Reading the interface of a minibinder for a Chloroflexota phosphoesterase

A tryptophan on a short helix is the landmark of this site on the target, a phosphoesterase from Chloroflexota. A glutamate, an alanine and an arginine follow along the same helix, and beside it lie several strands and their connecting loops.

The target sequence: MRTMTVGLIADTHVPQRLERLPPQVAGVFRGVALILHAGDLNRWPVLEELARLAPVVAVRGNADLGLRLPWREIVEINGVRIGLVHGHGGWPVYLRNKIRETVIGFEPLRYLRYARFAFPEPVHVIVSGHTHRPHLVRVNGVWLVNPGPVAPDYYIQQGPAVGLLHVSPGNLRYEWIDLSSGRTRDWALPLFSEGRDEMGSYKTGQPRHDSHISPVDRSGITVW

The starting binder, 64 residues long: MTKERFLRFAASLPEERQRRLEAAGLIRRRDGRPVEFLGSSWAEFMAALLPPEIKVKYSREDAR

The predicted pose of the binder on its target:
Amino acid sequence: MRTMTVGLIADTHVPQRLERLPPQVAGVFRGVALILHAGDLNRWPVLEELARLAPVVAVRGNADLGLRLPWREIVEINGVRIGLVHGHGGWPVYLRNKIRETVIGFEPLRYLRYARFAFPEPVHVIVSGHTHRPHLVRVNGVWLVNPGPVAPDYYIQQGPAVGLLHVSPGNLRYEWIDLSSGRTRDWALPLFSEGRDEMGSYKTGQPRHDSHISPVDRSGITVW
Amino acid sequence: MTKERFLRFAASLPEERQRRLEAAGLIRRRDGRPVEFLGSSWAEFMAALLPPEIKVKYSREDAR
């Protein structure tokens, strides 16, 4: 069984915040077997453009009004089960959190919980968006991944970015790409049973190579 | 996404992919062109184009 590469993309916000997908997306996603879009498209032409590169599985984000997309999906590749969800918690919860965050600020753990609880089924990886903040975190034996936004968020200095998930039997590797600079970060993601790997997630999340990446791998909930 | 939009997208694909969609019963072709969309969703459309190593568990849209 060969390695299958999956493109991870979120928060494209085309055309509402970004006139078009950055052309670098097509270059980075060349040869991927599948694209997972974690929501906030916001219009169908984004999916059509991506689908010319590879088959696209997409979920509905909080800003995708009127789109008929599922709230979540599960994809299985070579025995690896990947959950896909936007991670906003649903429309009523999203609205309440937007108000709460005006008063007390952003709370990253809340969004990790929304993503994790979206999948009571066994999964190895959960891909999410919404927060506009890249992250790679292990929660109860499950890898939670957010590639960050394609549409730049100048308020929090994030994006444009995408991810690549390289799936082979018993082996996962995650690559994060800053589309503006071309910088990358790379991690091995071991598939351990729950409970055993909570202390080891940082060591296994370290970059596999140090390409353009100068800072320490910040596998926390917010920021790199 | 409307039926017209699905047809326009299908017409933009290489012929090999169009034939896969036709074999899956998702489009009808005439004179080498898609003329009718017979599916119901984006997920169904994409599932017909997946490599055999990839499986998607269909979810009903907003069923909850």
């Amino acid at each position: 069984m060969r390695t299958m590469t999956v493109g991870l993309i979120a928060d494209t916000h085309v055309p509402q915040r970004l006139e078009r997908l950055p052309p670098q997306v097509a270059g980075v996603f060349r040869g991927v077997a599948l694209i997972l879009h974690a929501g906030d498209l916001n219009r169908w032409p984004v999916l059509e453009e991506l689908a010319r590169l590879a088959p696209v599985v997409a979920v509905r984000g909080n800003a995708d009004l009127g789109l008929r997309l599922p709230w979540r999906e599960i994809v299985e590749i070579n025995g690896v089960r990947i959950g896909l969800v936007h991670g906003h918690g649903g429309w009523p919860v999203y609205l309440r959190n937007k108000i709460r965050e005006t008063v007390i600020g952003f709370e990253p753990l809340r969004y990790l919980r929304y993503a994790r609880f979206a999948f009571p089924e066994p999964v190895h990886v959960i891909v999410s968006g919404h927060t506009h903040r890249p992250h790679l975190v292990r929660v109860n034996g499950v890898w939670l991944v957010n590639p960050g936004p394609v549409a730049p968020d100048y308020y929090i200095q994030q994006g444009p970015a995408v991810g690549l998930l390289h799936v082979s039997p018993g082996n996962l590797r995650y690559e994060w790409i800053d589309l503006s600079s071309g910088r990358t970060r790379d991690w091995a993601l071991p598939l351990f049973s729950e409970g055993r790997d909570e202390m080891g997630s940082y060591k296994t999340g370290q970059p596999r190579h140090d390409s353009h990446i100068s800072p320490v791998d910040r596998s926390g909930i917010t920021v790199w | 996404m409307t039926k017209e939009r699905f047809l326009r997208f299908a017409a933009s694909l290489p012929e090999e992919r169009q034939r896969r969609l036709e074999a899956a019963g998702l489009i009808r072709r005439r004179d080498g062109r898609p003329v009718e969309f017979l599916g119901s969703s984006w997920a169904e459309f994409m599932a017909a184009l997946l490599p055999p190593e990839i499986k998607v568990k269909y979810s009903r849209e907003d069923a909850r």

All structures here are computed, as is the direction of each change in binding, and none of this has been checked by measurement. Each variant edits the binder that is the running best at that point, beginning with the starting design, and is compared with it.

1. What happens on changing arginine 60 to proline, in the binder's tail loop? Predicted binding stays about level. Neither side chain keeps a steady contact with the target, so the edit has little to disturb, and the loop appears to tolerate proline's restricted backbone. The starting design remains the running best.

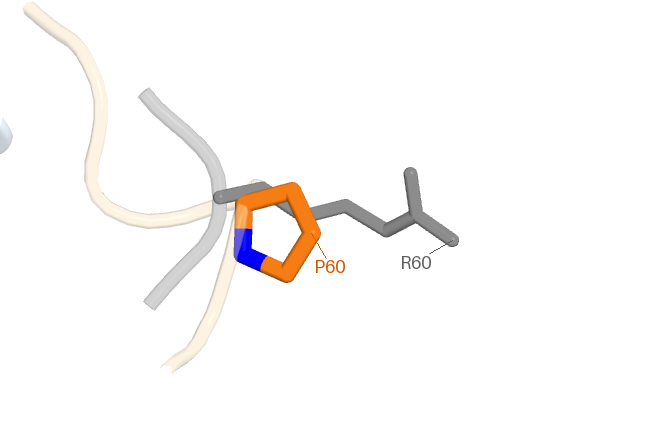
Arginine 60 to proline, with the old side chain gray and the new one orange; target residues are blue in close-ups, though none is near enough to draw here. Throughout, dashed lines are the polar contacts of just the one model drawn; the text goes by what most predictions agree on, which may be fewer bonds.

2. How does the binder fare with arginine 5 to valine in its first helix and isoleucine 54 to leucine in its third strand? It comes out far behind in the prediction. Arg5 forms a salt bridge with target Glu48, while Ile54 nestles against target Met4, Ala33, Leu34 and Ile77. The variant cannot be placed reliably on the target, so its new contacts are unknown. Valine cannot pair with a charge, and leucine branches differently from isoleucine, so either edit could be responsible. Neither is kept.

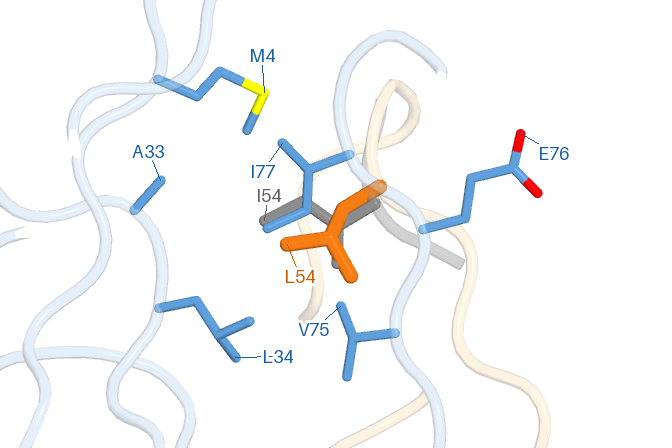
Isoleucine 54 to leucine, with target Met4, Ala33, Leu34 and Ile77.

3. What about phenylalanine 9 to glutamate in the first helix, with leucine 50 to valine in a loop? The pair is predicted to diminish binding greatly and is set aside. Phe9 lies across target Glu48, Ala51 and Arg52, whereas glutamate only grazes Ala51. Binder position 50 shifts from target Pro55 to Leu34. Elsewhere, binder Ser12 loses its hydrogen bond to target Arg52, and binder Arg5 and Met46 lose packing against the target helix. An acid so near target Glu48 may be repelled, although the valine could share the blame.

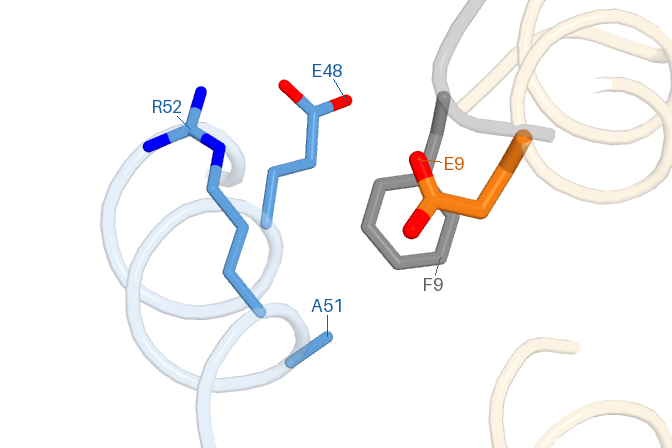
Phenylalanine 9 to glutamate, with target Glu48, Ala51 and Arg52.

4. What follows from tryptophan 42 to aspartate, in the binder's third helix? Predicted binding falls steeply. Trp42 fits against target Trp44, Leu47, Glu48, Ala51 and Val56, and hydrogen bonds to the Val56 backbone. With aspartate, no dependable bound arrangement emerges. A short, charged side chain presumably cannot cover this largely nonpolar surface and is costly to strip of water. Tryptophan stays.

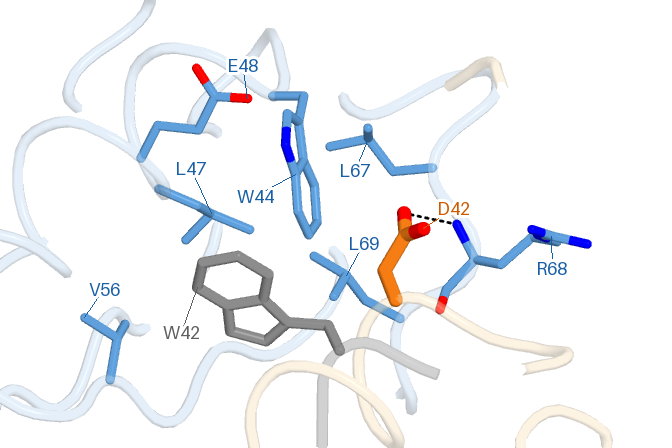
Tryptophan 42 to aspartate, with target Trp44, Leu47, Glu48, Val56 and Leu69.

5. Where do leucine 49 to valine in the third helix and glutamate 61 to methionine in the tail leave the design? They leave it far behind in the prediction, and both are dropped. Val49 rests on target Pro55, which leucine only brushes. Met61, however, finds no steady partner, where glutamate lies against target Arg68 in a salt bridge. The hydrogen bond from binder Ser12 to target Arg52 also goes. A loosened tail or a shifted helix could explain the loss.

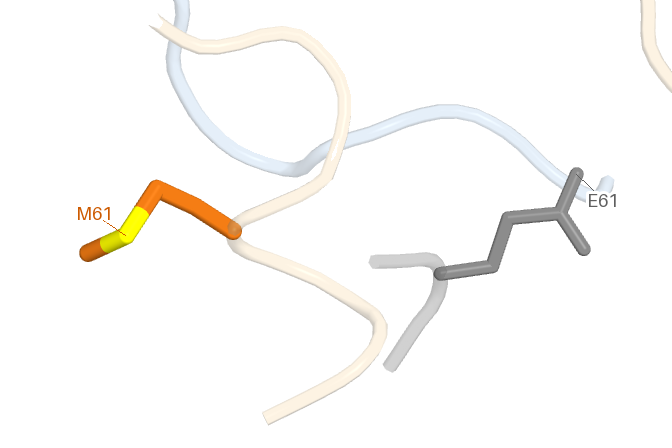
Glutamate 61 to methionine, with the old binder laid onto the new pose and no target residue near enough to draw.

6. What is the effect of tryptophan 42 to phenylalanine together with leucine 50 to phenylalanine? This variant is predicted to diminish binding. Phe42 still meets target Trp44, Leu47, Ala51 and Val56, but gives up Glu48 and has no ring NH for the backbone hydrogen bond. Phe50 keeps target Pro55 and adds Leu34 and Val57. An aromatic ring seems to preserve part of tryptophan's role, though the two edits cannot be weighed separately. The running best is unchanged.

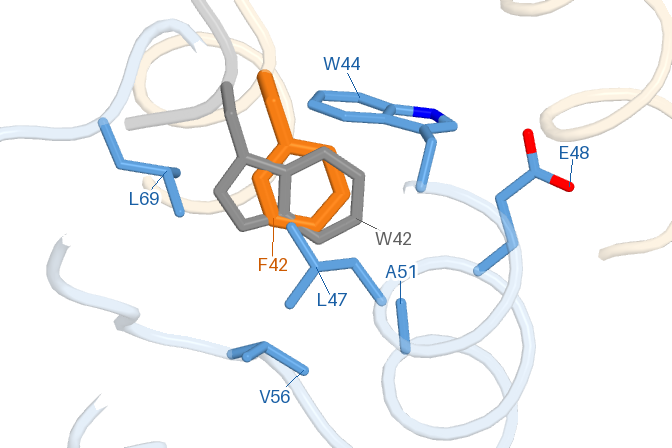
Tryptophan 42 to phenylalanine, with target Trp44, Leu47, Glu48, Ala51 and Val56.

7. How does the design respond to glutamate 53 to asparagine and isoleucine 54 to glutamine, where a loop enters the third strand? It comes out a long way behind in the prediction, so neither edit is kept. Asn53 lets go of target Met4. Gln54 keeps target Ile77 and hydrogen bonds to the Asn78 backbone, but leaves Met4, Ala33 and Leu34, and the preceding binder loop rearranges its contacts. The new hydrogen bond is probably poor compensation for uncovering a hydrophobic patch.

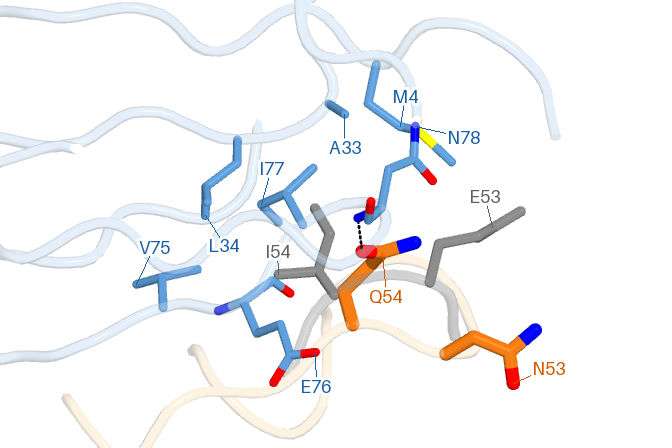
Isoleucine 54 to glutamine and glutamate 53 to asparagine, with target Met4, Ala33, Leu34, Ile77 and Asn78.

8. What comes of methionine 46 to glutamine in the third helix, plus glutamate 61 to proline? Predicted binding is essentially unchanged. Met46 leans on target Ala51, Pro55 and Val56. Glutamine instead hydrogen bonds to the Val56 backbone, while binder Trp42 loses its own bond there. Pro61 forfeits the salt bridge but stays against target Arg68 and reaches Leu69. These exchanges may roughly cancel, and they suggest that this salt bridge is dispensable. The edits are not carried forward.

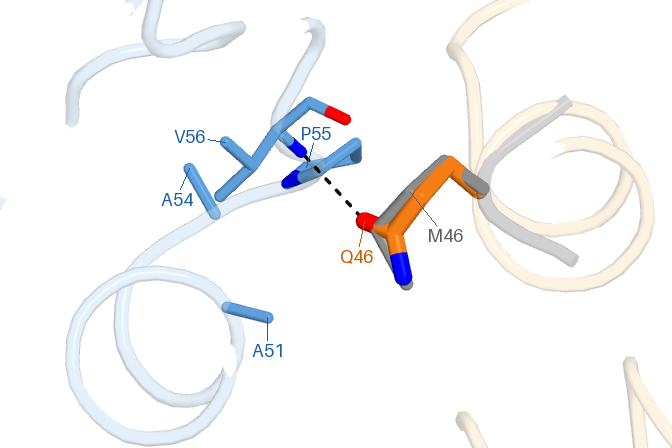
Methionine 46 to glutamine, with target Ala51, Ala54, Pro55 and Val56.

9. And what of glutamate 53 to glycine on its own? The prediction is about even, and the running best stands. Glutamate sits against target Met4, whereas glycine only skims target Glu76, Ile77 and Asn78. Nearby, binder Pro51 moves from target Met4 to Ala33, while binder Leu50 and Ile54 release target Pro55 and Ala33 respectively. The side chain at position 53 seems to matter little, which points to position 54 as the likelier cause of the loss in variant 7.

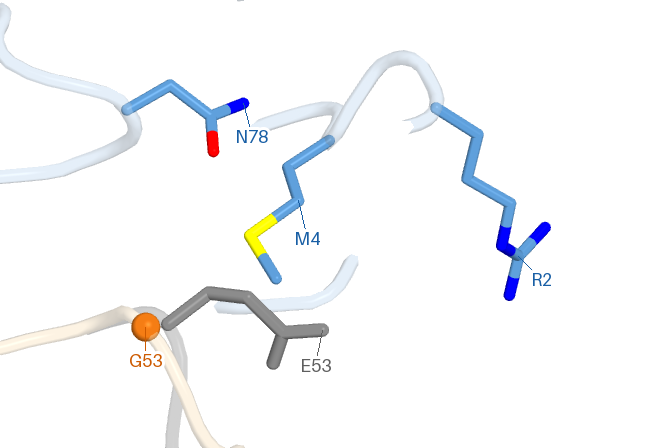
Glutamate 53 to glycine, with target Arg2, Met4 and Asn78.

10. What happens with tyrosine 58 to tryptophan and arginine 60 to proline, both in the tail? Together they are predicted to boost binding. Tyr58 makes only glancing contact with target Glu73, while the larger tryptophan settles on target Val57. Pro60 now brushes target Pro70, and binder Asp62 gains a backbone hydrogen bond with the backbone of target Leu69. Since proline alone is neutral in variant 1, the tryptophan's nonpolar contact is a likely contributor, perhaps helped by a stiffer loop. Both edits enter the running best.

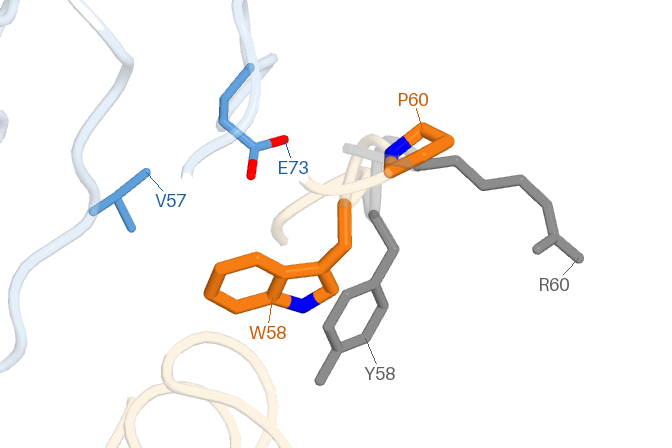
Tyrosine 58 to tryptophan and arginine 60 to proline, with target Val57 and Glu73.

11. How do the loop edits glutamate 53 to aspartate and aspartate 62 to asparagine fare? They make little difference to predicted binding. The shorter Asp53 keeps target Met4 but lacks the salt bridge that Glu53 forms with target Arg2 in the running best. Asn62 trades the backbone bond with target Leu69 for a hydrogen bond to target Arg60, and binder Arg64 comes to rest on target Trp71. Gains and losses appear to balance, and neither edit is adopted.

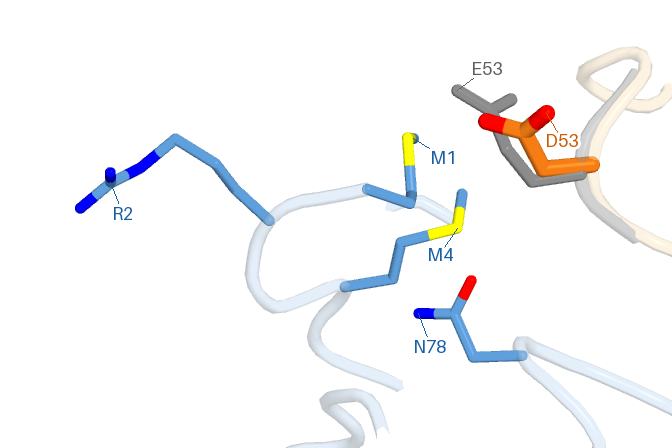
Glutamate 53 to aspartate, with target Met1, Arg2, Met4 and Asn78.

12. What about alanine 43 to glutamine in the third helix, with aspartate 62 to isoleucine? This variant comes out ahead in the prediction and becomes the running best. Ala43 has no steady partner, but glutamine reaches target Glu73 with a hydrogen bond, as binder Ser59 loses one to that residue. Ile62 retains the backbone bond with target Leu69 and adds packing against target Arg60 and Trp71. Binder Ser12 and Trp42 also gain contact with the target helix. Both the longer polar reach and the added nonpolar surface could help.

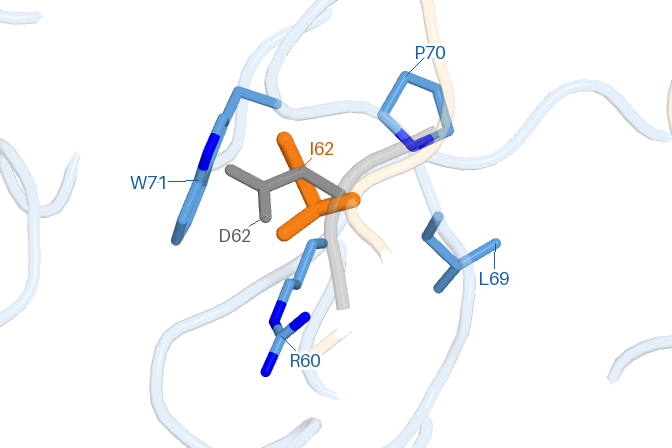
Aspartate 62 to isoleucine, with target Arg60, Leu69, Pro70 and Trp71.

13. Where do the helix edits arginine 5 to tyrosine and methionine 46 to tryptophan lead? They are predicted to diminish binding sharply and are discarded. Tyr5 contacts and hydrogen bonds to target Trp44 and Glu48, but the salt bridge is gone. Trp46 keeps methionine's partners and adds a hydrogen bond to the target Val56 backbone. Meanwhile, binder Ser12 and Leu13 part from target Arg52. The new contacts alone do not explain so large a drop, but the lost charge pair or a first helix displaced by bulky rings might.

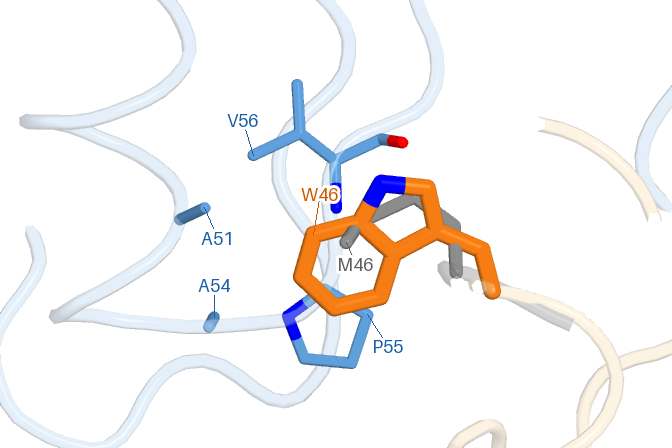
Methionine 46 to tryptophan, with target Ala51, Ala54, Pro55 and Val56.

14. What results from methionine 1 to glycine at the binder's start, with tryptophan 58 to phenylalanine? The variant comes out behind in the prediction. Met1 covers target Trp44 and Glu48, while glycine holds on to nothing. Phe58 leaves target Val57 and merely grazes Glu73. Binder Arg5 and Phe6 move against target Trp44, and binder Ser59 regains its bond to target Glu73, but binder Ile62 loses target Arg60. Reduced nonpolar contact at either edited position may be the cause, and neither edit is kept.

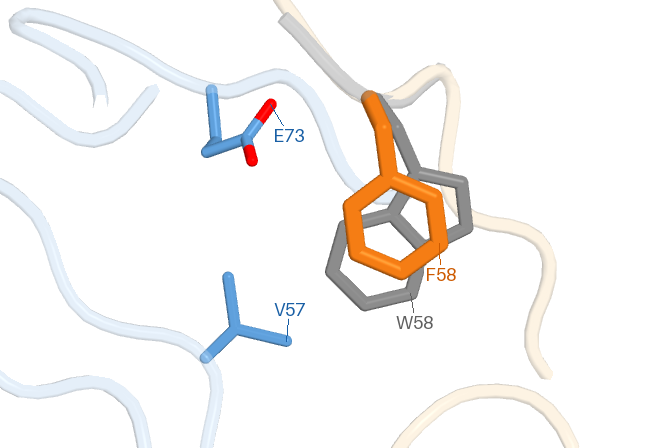
Tryptophan 58 to phenylalanine, with target Val57 and Glu73.

15. How does the binder fare with phenylalanine 9 to leucine? This single edit is predicted to boost binding and is kept. In the running best, Phe9 meets target Glu48 and Ala51, and leucine reaches Arg52 as well. Binder Trp42 trades packing on target Glu48 for Val56, and binder Trp58 adds target Glu73. Binder Met46 loses target Ala51, and binder Arg17 loses a hydrogen bond to the target Arg52 backbone. Leucine may fit this helix more comfortably than a rigid ring, while keeping the nonpolar character that glutamate lacks.

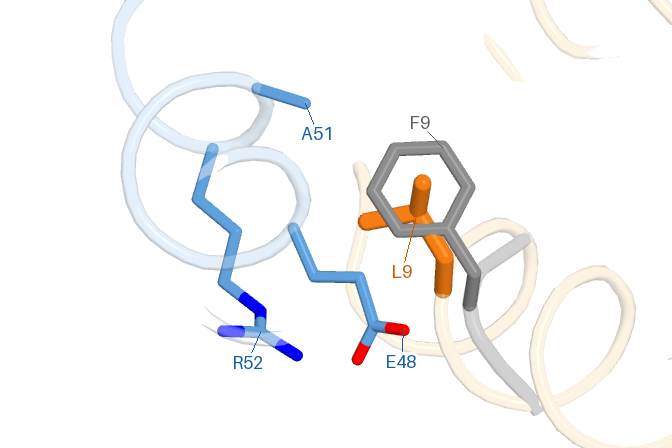
Phenylalanine 9 to leucine, with target Glu48, Ala51 and Arg52.

The best design overall is variant 15, which comes out far ahead of the start in the prediction and has a confidently modelled interface. It carries phenylalanine 9 to leucine, alanine 43 to glutamine, tyrosine 58 to tryptophan, arginine 60 to proline and aspartate 62 to isoleucine.

Its sequence: MTKERFLRLAASLPEERQRRLEAAGLIRRRDGRPVEFLGSSWQEFMAALLPPEIKVKWSPEIAR

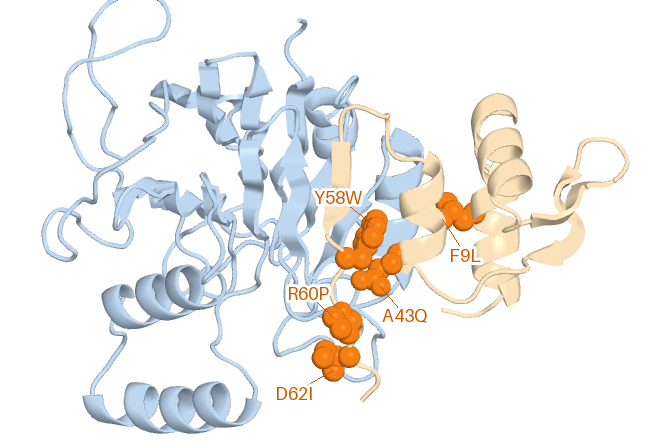
The whole final complex, with the target pale blue, the binder pale orange and the side chains that differ from the start shown as orange spheres.

Against this target, the predictions favor nonpolar anchors supported by well-placed polar contacts. The target helix calls for tryptophan at binder position 42, where it can also hydrogen bond to the target Val56 backbone, and a medium-sized hydrophobic residue such as leucine at position 9. Around these, the favored designs keep binder Met1 on target Trp44, binder Arg5 paired with target Glu48, and binder Ser12 bonded to target Arg52.

Along the target's strands, the predictions favor binder Ile54 in the patch formed by target Met4, Ala33, Leu34 and Ile77, with the binder strand pairing backbone to backbone with target Ile74 and Glu76. They also favor binder Trp58 on target Val57 together with binder Pro60, and binder Ile62 against target Arg60 and Trp71 together with binder Gln43 reaching target Glu73, though these gains come only as pairs. Binder position 53 is comparatively forgiving.

The clearest thing to avoid is a small acid at binder position 42. With less certainty, because the edits come in pairs, the predictions also disfavor an acid at 9, replacing Arg5 or Ile54, a bulky ring at 46, smaller side chains at 1, 42 and 58, and a residue at 61 that drifts away from target Arg68.